# Side-chain swaps in a minibinder against TsaB

The target is TsaB, the dimerization subunit of the tRNA threonylcarbamoyltransferase complex, from the Terrabacteria group.

Target sequence: MYTLIIDSATKILYEALVCDSKVIDERYITGQNDHAKNIVATLEDMLKREGIETNDLDQIVCGIGPGSYTGVRMGVTVAKMIGAFQHNDIYEISTLDLMASGSTEETLVMIDSRRGNAFCAHYDKGIKTDKEAIRNQSEYKALYPNAKILTESSFKVDPIKCIKIAHKHDNPHSLEPNYLQETEAERNLHCKD

Starting binder: MSEEEKFFLRQFSALFELLLRQGVSIEEILEEFKKTEDIFDVPGGREKVLEILEKALEKVEKE

Structure prediction before any mutation:
Amino acid sequence: MYTLIIDSATKILYEALVCDSKVIDERYITGQNDHAKNIVATLEDMLKREGIETNDLDQIVCGIGPGSYTGVRMGVTVAKMIGAFQHNDIYEISTLDLMASGSTEETLVMIDSRRGNAFCAHYDKGIKTDKEAIRNQSEYKALYPNAKILTESSFKVDPIKCIKIAHKHDNPHSLEPNYLQETEAERNLHCKD
Amino acid sequence: MSEEEKFFLRQFSALFELLLRQGVSIEEILEEFKKTEDIFDVPGGREKVLEILEKALEKVEKE
Repeated sequence: MYTLIIDSATKILYEALVCDSKVIDERYITGQNDHAKNIVATLEDMLKREGIETNDLDQIVCGIGPGSYTGVRMGVTVAKMIGAFQHNDIYEISTLDLMASGSTEETLVMIDSRRGNAFCAHYDKGIKTDKEAIRNQSEYKALYPNAKILTESSFKVDPIKCIKIAHKHDNPHSLEPNYLQETEAERNLHCKD
Repeated sequence: MSEEEKFFLRQFSALFELLLRQGVSIEEILEEFKKTEDIFDVPGGREKVLEILEKALEKVEKE
């Protein structure tokens, strides 16, 4: 059983190929290499090295954000187009869950969202402990002073865990980016004079 | 073309070429792509990129 994992929601393009609980190939690609950060070119090289084609894939796990608006939607579009013609099962995963997947210690996962804020969640013992939300980075770190901090530049994925926690899409046309909004409490705090 | 439009052109060119090599027709690829969300920020950017891709793929398919 072949599974392709794609996440393009951050500055890092992440792709992995898994066969029967064995990681065959895994890539972390930065935007600093113009032709290396291509979703399809990367997966084609991975498939070619394994001697398979897209129709040999059984599952595609797609990161749905939060993160870069353009990046998330690009990954979603690629996954939908391949799945439409190759009968692959499409699964979704939170990008924060994917970034946290390789750690079992207490962790804050943060994707910068400008003005001192981040898309973030807290994890402990591999379990997400609070809601994914936009939060002030300094305030959130102060809430969890002993947590390790994972960012776009420091995460490590566990592809096998990602496959386990990913959710199958019931409607192939409903694969959509994860929209995060400030909680009402956070919005009211920012709106105080 | 903007840097963002060039980036999209590269991504979708690779995707469409992959599908064409797998035996999917240009017509099927374009029909399915039109069902996807327009991810371009600039009005008309999607149409510009699709026009370029369609012309390039028609040239390849005529062989």

All structures and binding outcomes here are computed predictions, not measurements.

## Glutamine 11 to asparagine, phenylalanine 12 to leucine

Should these swaps be adopted, the target is predicted to be held more tightly. In the binder's first helix, the shorter Asn11 keeps glutamine's hydrogen bonds to the backbone of target Lys37 and Ile39. Leu12 gives up phenylalanine's packing on target Thr77 and only grazes Met74. Binder Gln22 gains hydrogen bonds to target Thr54 and Gln86, suggesting that the helix settles better. The variant becomes the parent.

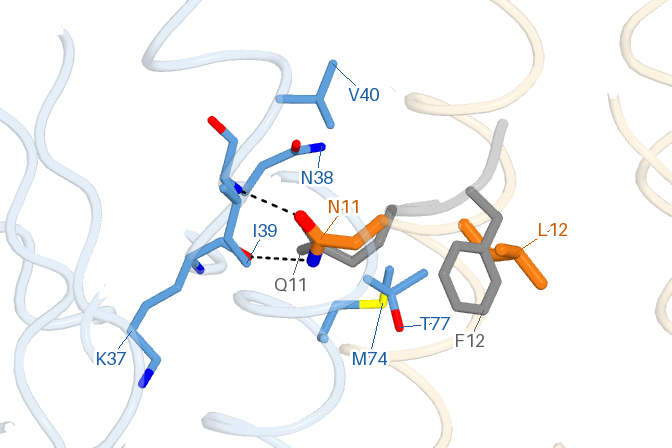
Glutamine 11 to asparagine and phenylalanine 12 to leucine near target Lys37, Ile39 and Met74, with old side chains gray, new ones orange and target residues blue. In every panel, a dashed line is a polar contact in that particular model; the description keeps to bonds found in a majority of the models.

## Glutamine 22 to lysine, isoleucine 39 to alanine

Predicted binding under these swaps is improved. Lys22, in the first helix, trades glutamine's hydrogen bonds for a salt bridge to target Glu53 and packing on Gln86. Binder loop residue 39 only brushes target Arg73 either way, but the backbone of nearby Asp41 now hydrogen-bonds to that arginine. Either change may outweigh the lost salt bridge between binder Arg21 and target Glu44. This variant is the new parent.

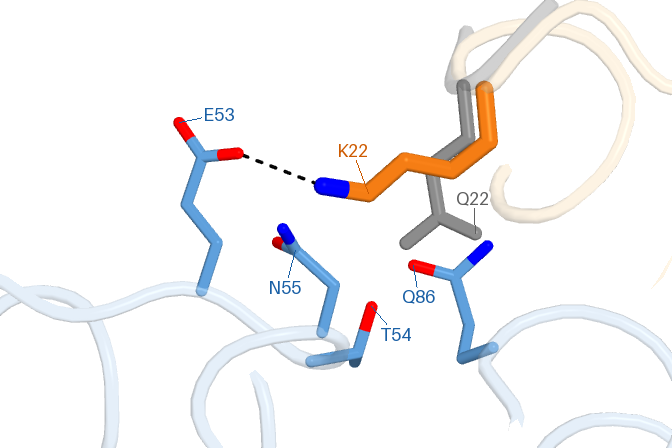
Glutamine 22 to lysine beside target Glu53, Thr54 and Gln86.

## Glutamate 28 to phenylalanine, glutamate 32 to methionine

With these second-helix swaps installed, the design is expected to be a far inferior binder. Phe28 adds target Ala84 to its Phe85 contact, but Met32 loses glutamate's hydrogen bond to target His173 and its packing on Phe85. The extra hydrophobic surface apparently cannot compensate, and the parent stays.

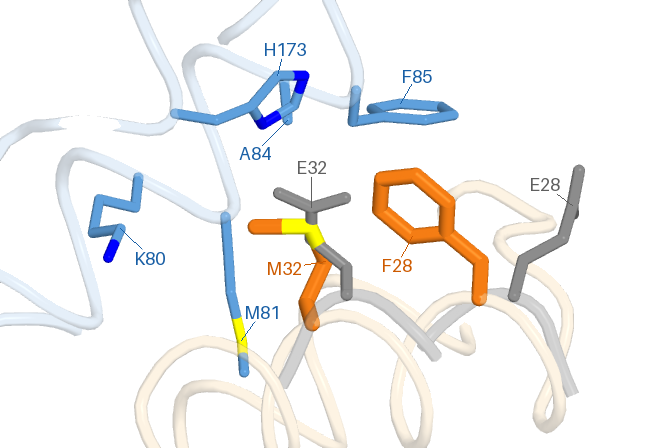
Glutamate 28 to phenylalanine and glutamate 32 to methionine near target Ala84, Phe85 and His173.

## Lysine 22 to arginine, glutamate 32 to serine

If the binder undergoes these swaps, the modelled complex forms less readily. Arg22 keeps the salt bridge to target Glu53 and adds hydrogen bonds to Asn55 and Gln86. The short Ser32 reaches only target Phe85, leaving Met81, Ala84 and His173, which is the likelier cost.

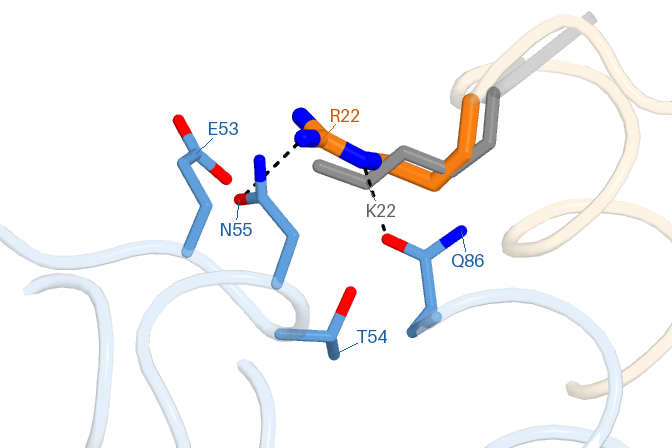
Lysine 22 to arginine beside target Glu53, Asn55 and Gln86.

## Glutamate 4 to proline, lysine 22 to glutamate

In this variant, the predicted interaction is roughly preserved. Pro4, early in the first helix, still touches target Thr70 but cannot hydrogen-bond to Ser68. Glu22 exchanges the salt bridge with target Glu53 for hydrogen bonds to Thr54 and Gln86. Binder Arg21 regains target Glu44, perhaps offsetting the loss. The parent is retained.

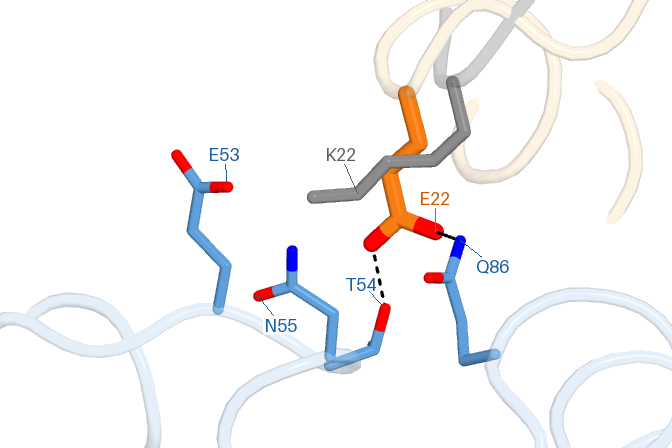
Lysine 22 to glutamate near target Glu53, Thr54 and Gln86.

## Phenylalanine 8 to methionine, glutamate 28 to tyrosine

Should this pair be adopted, the computed hold on the target is much weaker. In the first helix, Phe8 spans target Thr70, Arg73 and Met74, whereas Met8 touches only Thr70. Tyr28 rests on target Phe85 as glutamate does. Losing the broad ring at position 8 plausibly contributes.

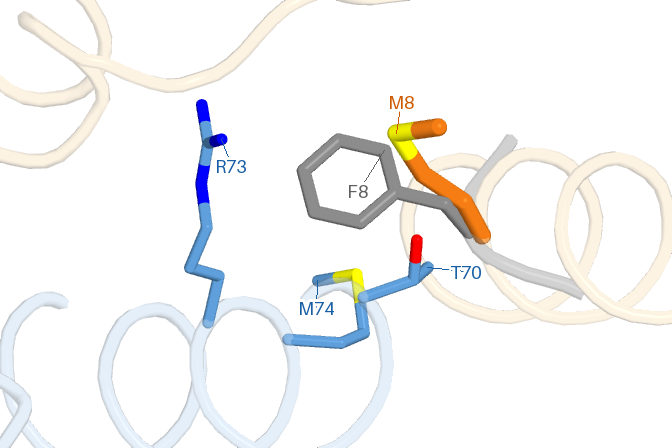
Phenylalanine 8 to methionine at target Thr70, Arg73 and Met74.

## Glutamate 4 to isoleucine, phenylalanine 8 to tryptophan

Modelled binding under these swaps is impaired. Ile4 loses the hydrogen bond to target Ser68 and barely reaches Thr70. Trp8 keeps only target Met74, so a larger ring seems to fit this patch less well.

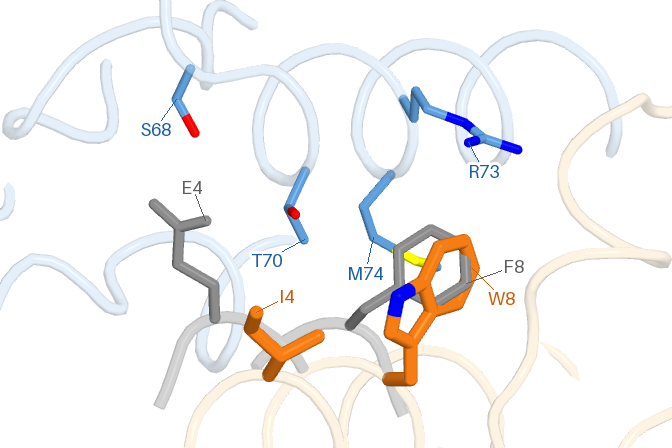
Glutamate 4 to isoleucine and phenylalanine 8 to tryptophan near target Ser68, Thr70 and Met74.

## Glutamate 4 to glutamine, alanine 14 to glycine

With both installed, the design is predicted to be about equivalent to the parent. Gln4 keeps the contacts with target Ser68 and Thr70, suggesting that they need no charge. Gly14, midway along the first helix, loses most of alanine's contact with target Val40 at little apparent cost. Neither swap is kept.

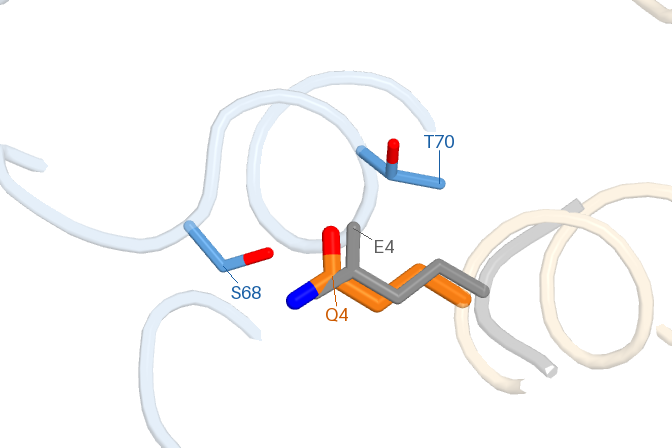
Glutamate 4 to glutamine beside target Ser68 and Thr70.

## Valine 24 to tryptophan, phenylalanine 33 to methionine

If the binder takes these swaps, its complex is expected to form far less readily. Loop residue Trp24 adds target Ala84 to its Phe85 contact, while binder Glu28 loses Phe85, possibly through crowding. In the second helix, Met33 keeps target Met81 but lacks the ring's contact with Thr77.

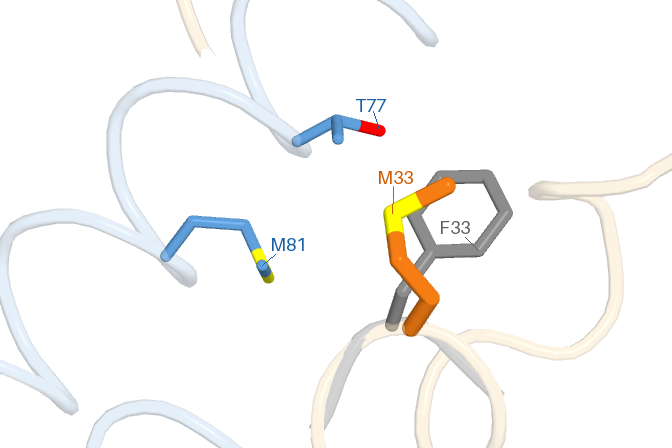
Phenylalanine 33 to methionine near target Thr77 and Met81.

## Arginine 21 to lysine, glutamate 28 to arginine

In this variant, the computed interaction is weakened. Arg21 only skims target Glu44 in the parent, and Lys21 has no stable contact. Arg28 lies against target Phe85 as glutamate does. These small contact changes do not explain the decline.

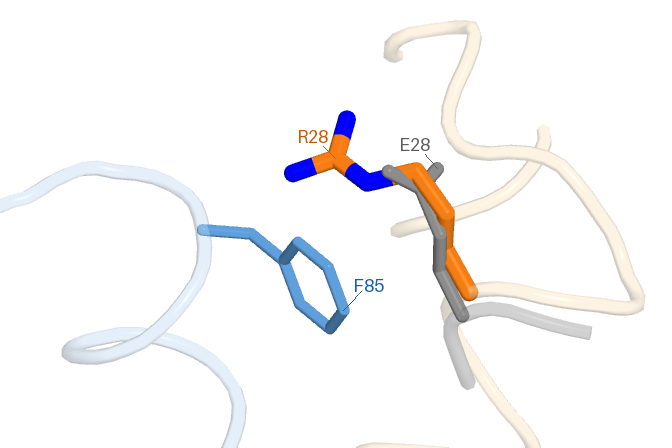
Glutamate 28 to arginine beside target Phe85.

## Leucine 15 to proline, lysine 22 to tyrosine

Should these swaps be made, the target is predicted to be held far more weakly. Leu15 sits against target Thr77, Val78 and Met81; Pro15 keeps only Val78 and probably distorts the first helix. Tyr22 contacts target Thr54 but forfeits the Glu53 salt bridge.

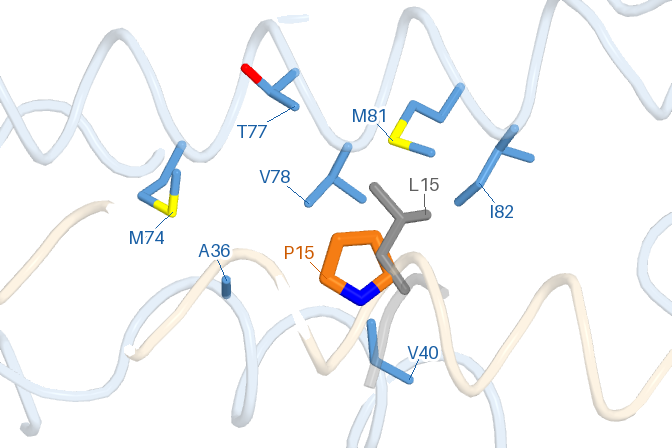
Leucine 15 to proline among target Thr77, Val78 and Met81.

## Asparagine 11 to leucine, leucine 15 to valine

Predicted binding under this pair is severely impaired. The parent's Asn11 hydrogen-bonds to the backbone of target Ala36, Lys37 and Ile39. Leu11 packs more widely but cannot make those bonds, probably leaving polar groups unsatisfied. The shorter Val15 retains only target Met81.

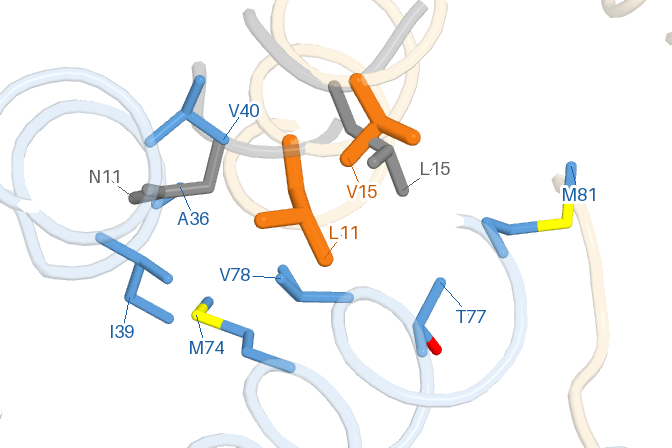
Asparagine 11 to leucine and leucine 15 to valine near target Ala36, Ile39 and Met81.

## Leucine 19 to lysine, aspartate 41 to threonine

With these installed, the design is expected to be a much poorer binder, and no reliable bound arrangement emerges. In the parent, first-helix Leu19 lies on target Met81 and Phe85, while loop Asp41 hydrogen-bonds to target Tyr69 and Arg73. A charge on that hydrophobic patch is a plausible cause, though either swap could contribute.

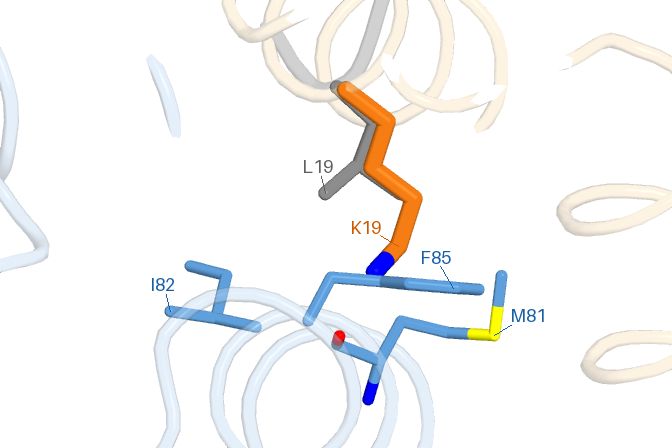
Leucine 19 to lysine, overlaid on the parent's pose, near target Met81, Ile82 and Phe85.

## Leucine 15 to phenylalanine, alanine 39 to glycine

If the binder undergoes these swaps, the modelled complex forms much less readily. Phe15 gains target Val40 and Ile82 but loses Thr77, and binder Leu19 parts from target Met81, suggesting that the ring is too bulky. Gly39 loses a marginal contact with target Arg73 and may loosen the binder's loop.

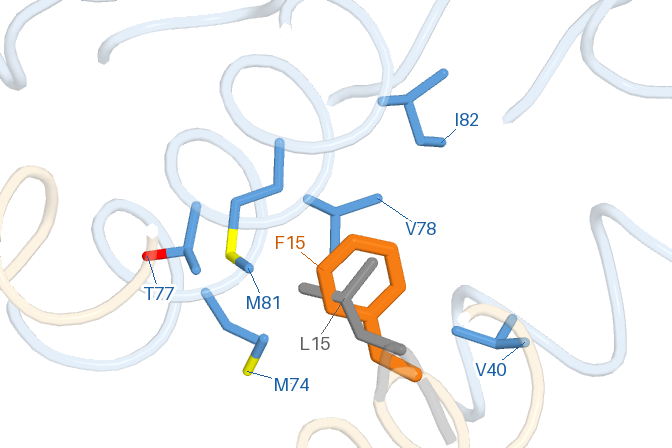
Leucine 15 to phenylalanine among target Val40, Thr77, Met81 and Ile82.

## Isoleucine 29 to phenylalanine, glutamate 32 to aspartate

In this variant, the predicted interaction is greatly weakened. Where second-helix Ile29 scarcely meets the target, Phe29 presses on target Met81, Ala84 and Phe85. The shorter Asp32 only touches target His173, without a hydrogen bond. The binder shifts position, perhaps pushed by the new ring.

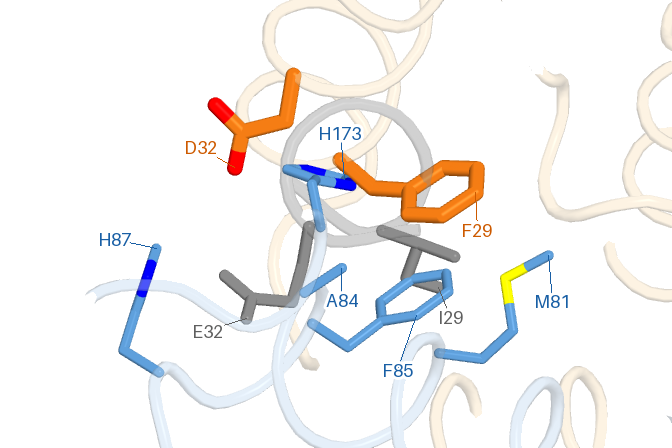
Isoleucine 29 to phenylalanine and glutamate 32 to aspartate near target Met81, Phe85 and His173, with the parent overlaid on the new pose.

## Phenylalanine 8 to tyrosine, leucine 18 to tyrosine

Should both be adopted, the target is expected to be held about as tightly. Tyr8 preserves phenylalanine's packing and adds a hydrogen bond to target Arg73. Tyr18, in the same helix, keeps target Val40 and Glu44 and hydrogen-bonds to Thr54. Small losses at binder Ala14 and Lys22 may offset these gains. The parent stays.

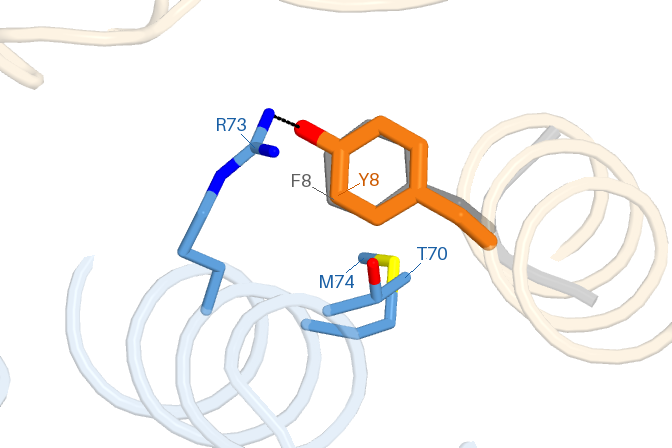
Phenylalanine 8 to tyrosine at target Thr70, Arg73 and Met74.

## Phenylalanine 7 to leucine, lysine 22 to threonine

Computed binding under these swaps is essentially preserved. First-helix Leu7 keeps target Ala36 and Met74, exchanging Ile39 for Lys37. Thr22 hydrogen-bonds to target Gln86, and the salt bridge from binder Arg21 to target Glu44 returns, perhaps replacing the one to Glu53. Neither swap is carried forward.

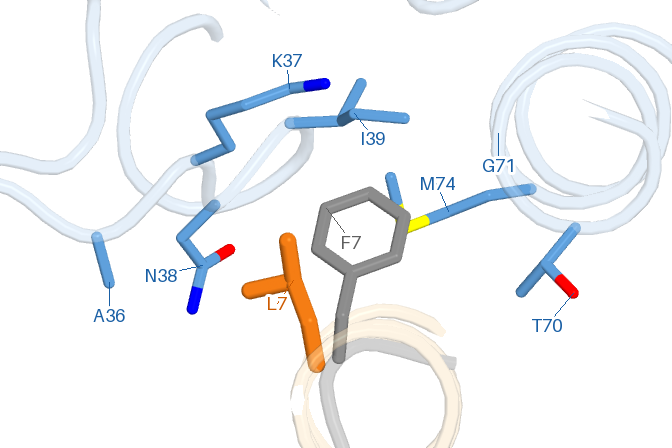
Phenylalanine 7 to leucine near target Ala36, Lys37 and Met74.

## Leucine 12 to phenylalanine, alanine 14 to leucine

With this pair installed, the design is predicted to be a far inferior binder. Phe12 recovers its packing on target Met74 and Thr77, and Leu14 adds target Ala41 to Val40. However, binder Asn11, Leu15 and Leu18 lose target Lys37, Thr77 and Val40, respectively. The added bulk may unseat the helix.

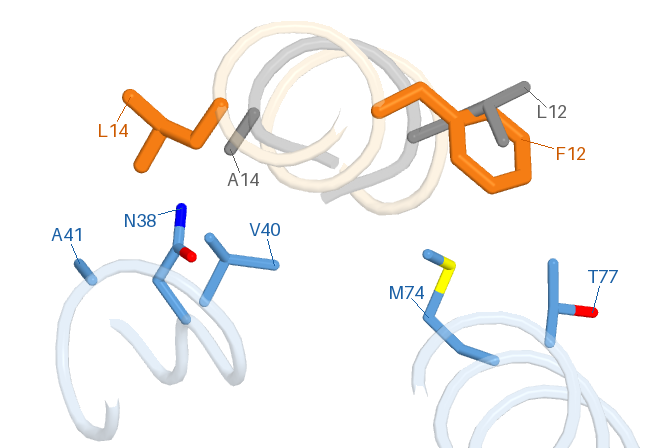
Leucine 12 to phenylalanine and alanine 14 to leucine near target Val40, Met74 and Thr77.

## Final design and target preferences

The best design comes from the second trial and carries Asn11, Leu12, Lys22 and Ala39. It is predicted, with a confidently modelled interface, to bind far better than the starting design.

Final binder: MSEEEKFFLRNLSALFELLLRKGVSIEEILEEFKKTEDAFDVPGGREKVLEILEKALEKVEKE

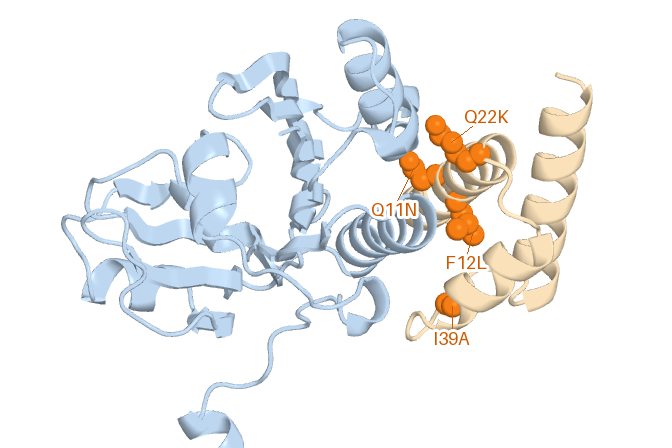
The final complex, with the target pale blue, the binder pale orange and the changed side chains as orange spheres.

Because the swaps come in pairs, preferences at single positions are inferences. The predictions favor a closely fitted first helix: phenylalanine or tyrosine at 8 against target Thr70, Arg73 and Met74, asparagine at 11 bonding to the target backbone, and leucines at 15 and 19 on the hydrophobic patch around target Met81. They also favor binder Glu32 reaching target His173, Phe33 on target Thr77 and Met81, and Asp41 bonding to target Tyr69 and Arg73. Binder positions 4, 7 and 18 tolerate some variation, and position 22 accepts lysine, glutamate or threonine.

The predictions disfavor proline or a size change at binder position 15, a hydrophobic residue at 11, charge at 19, and replacement of Glu28 or Glu32. Added bulk at 12 and 14, or at 24 or 29, also accompanies large predicted losses, even where it creates new contacts.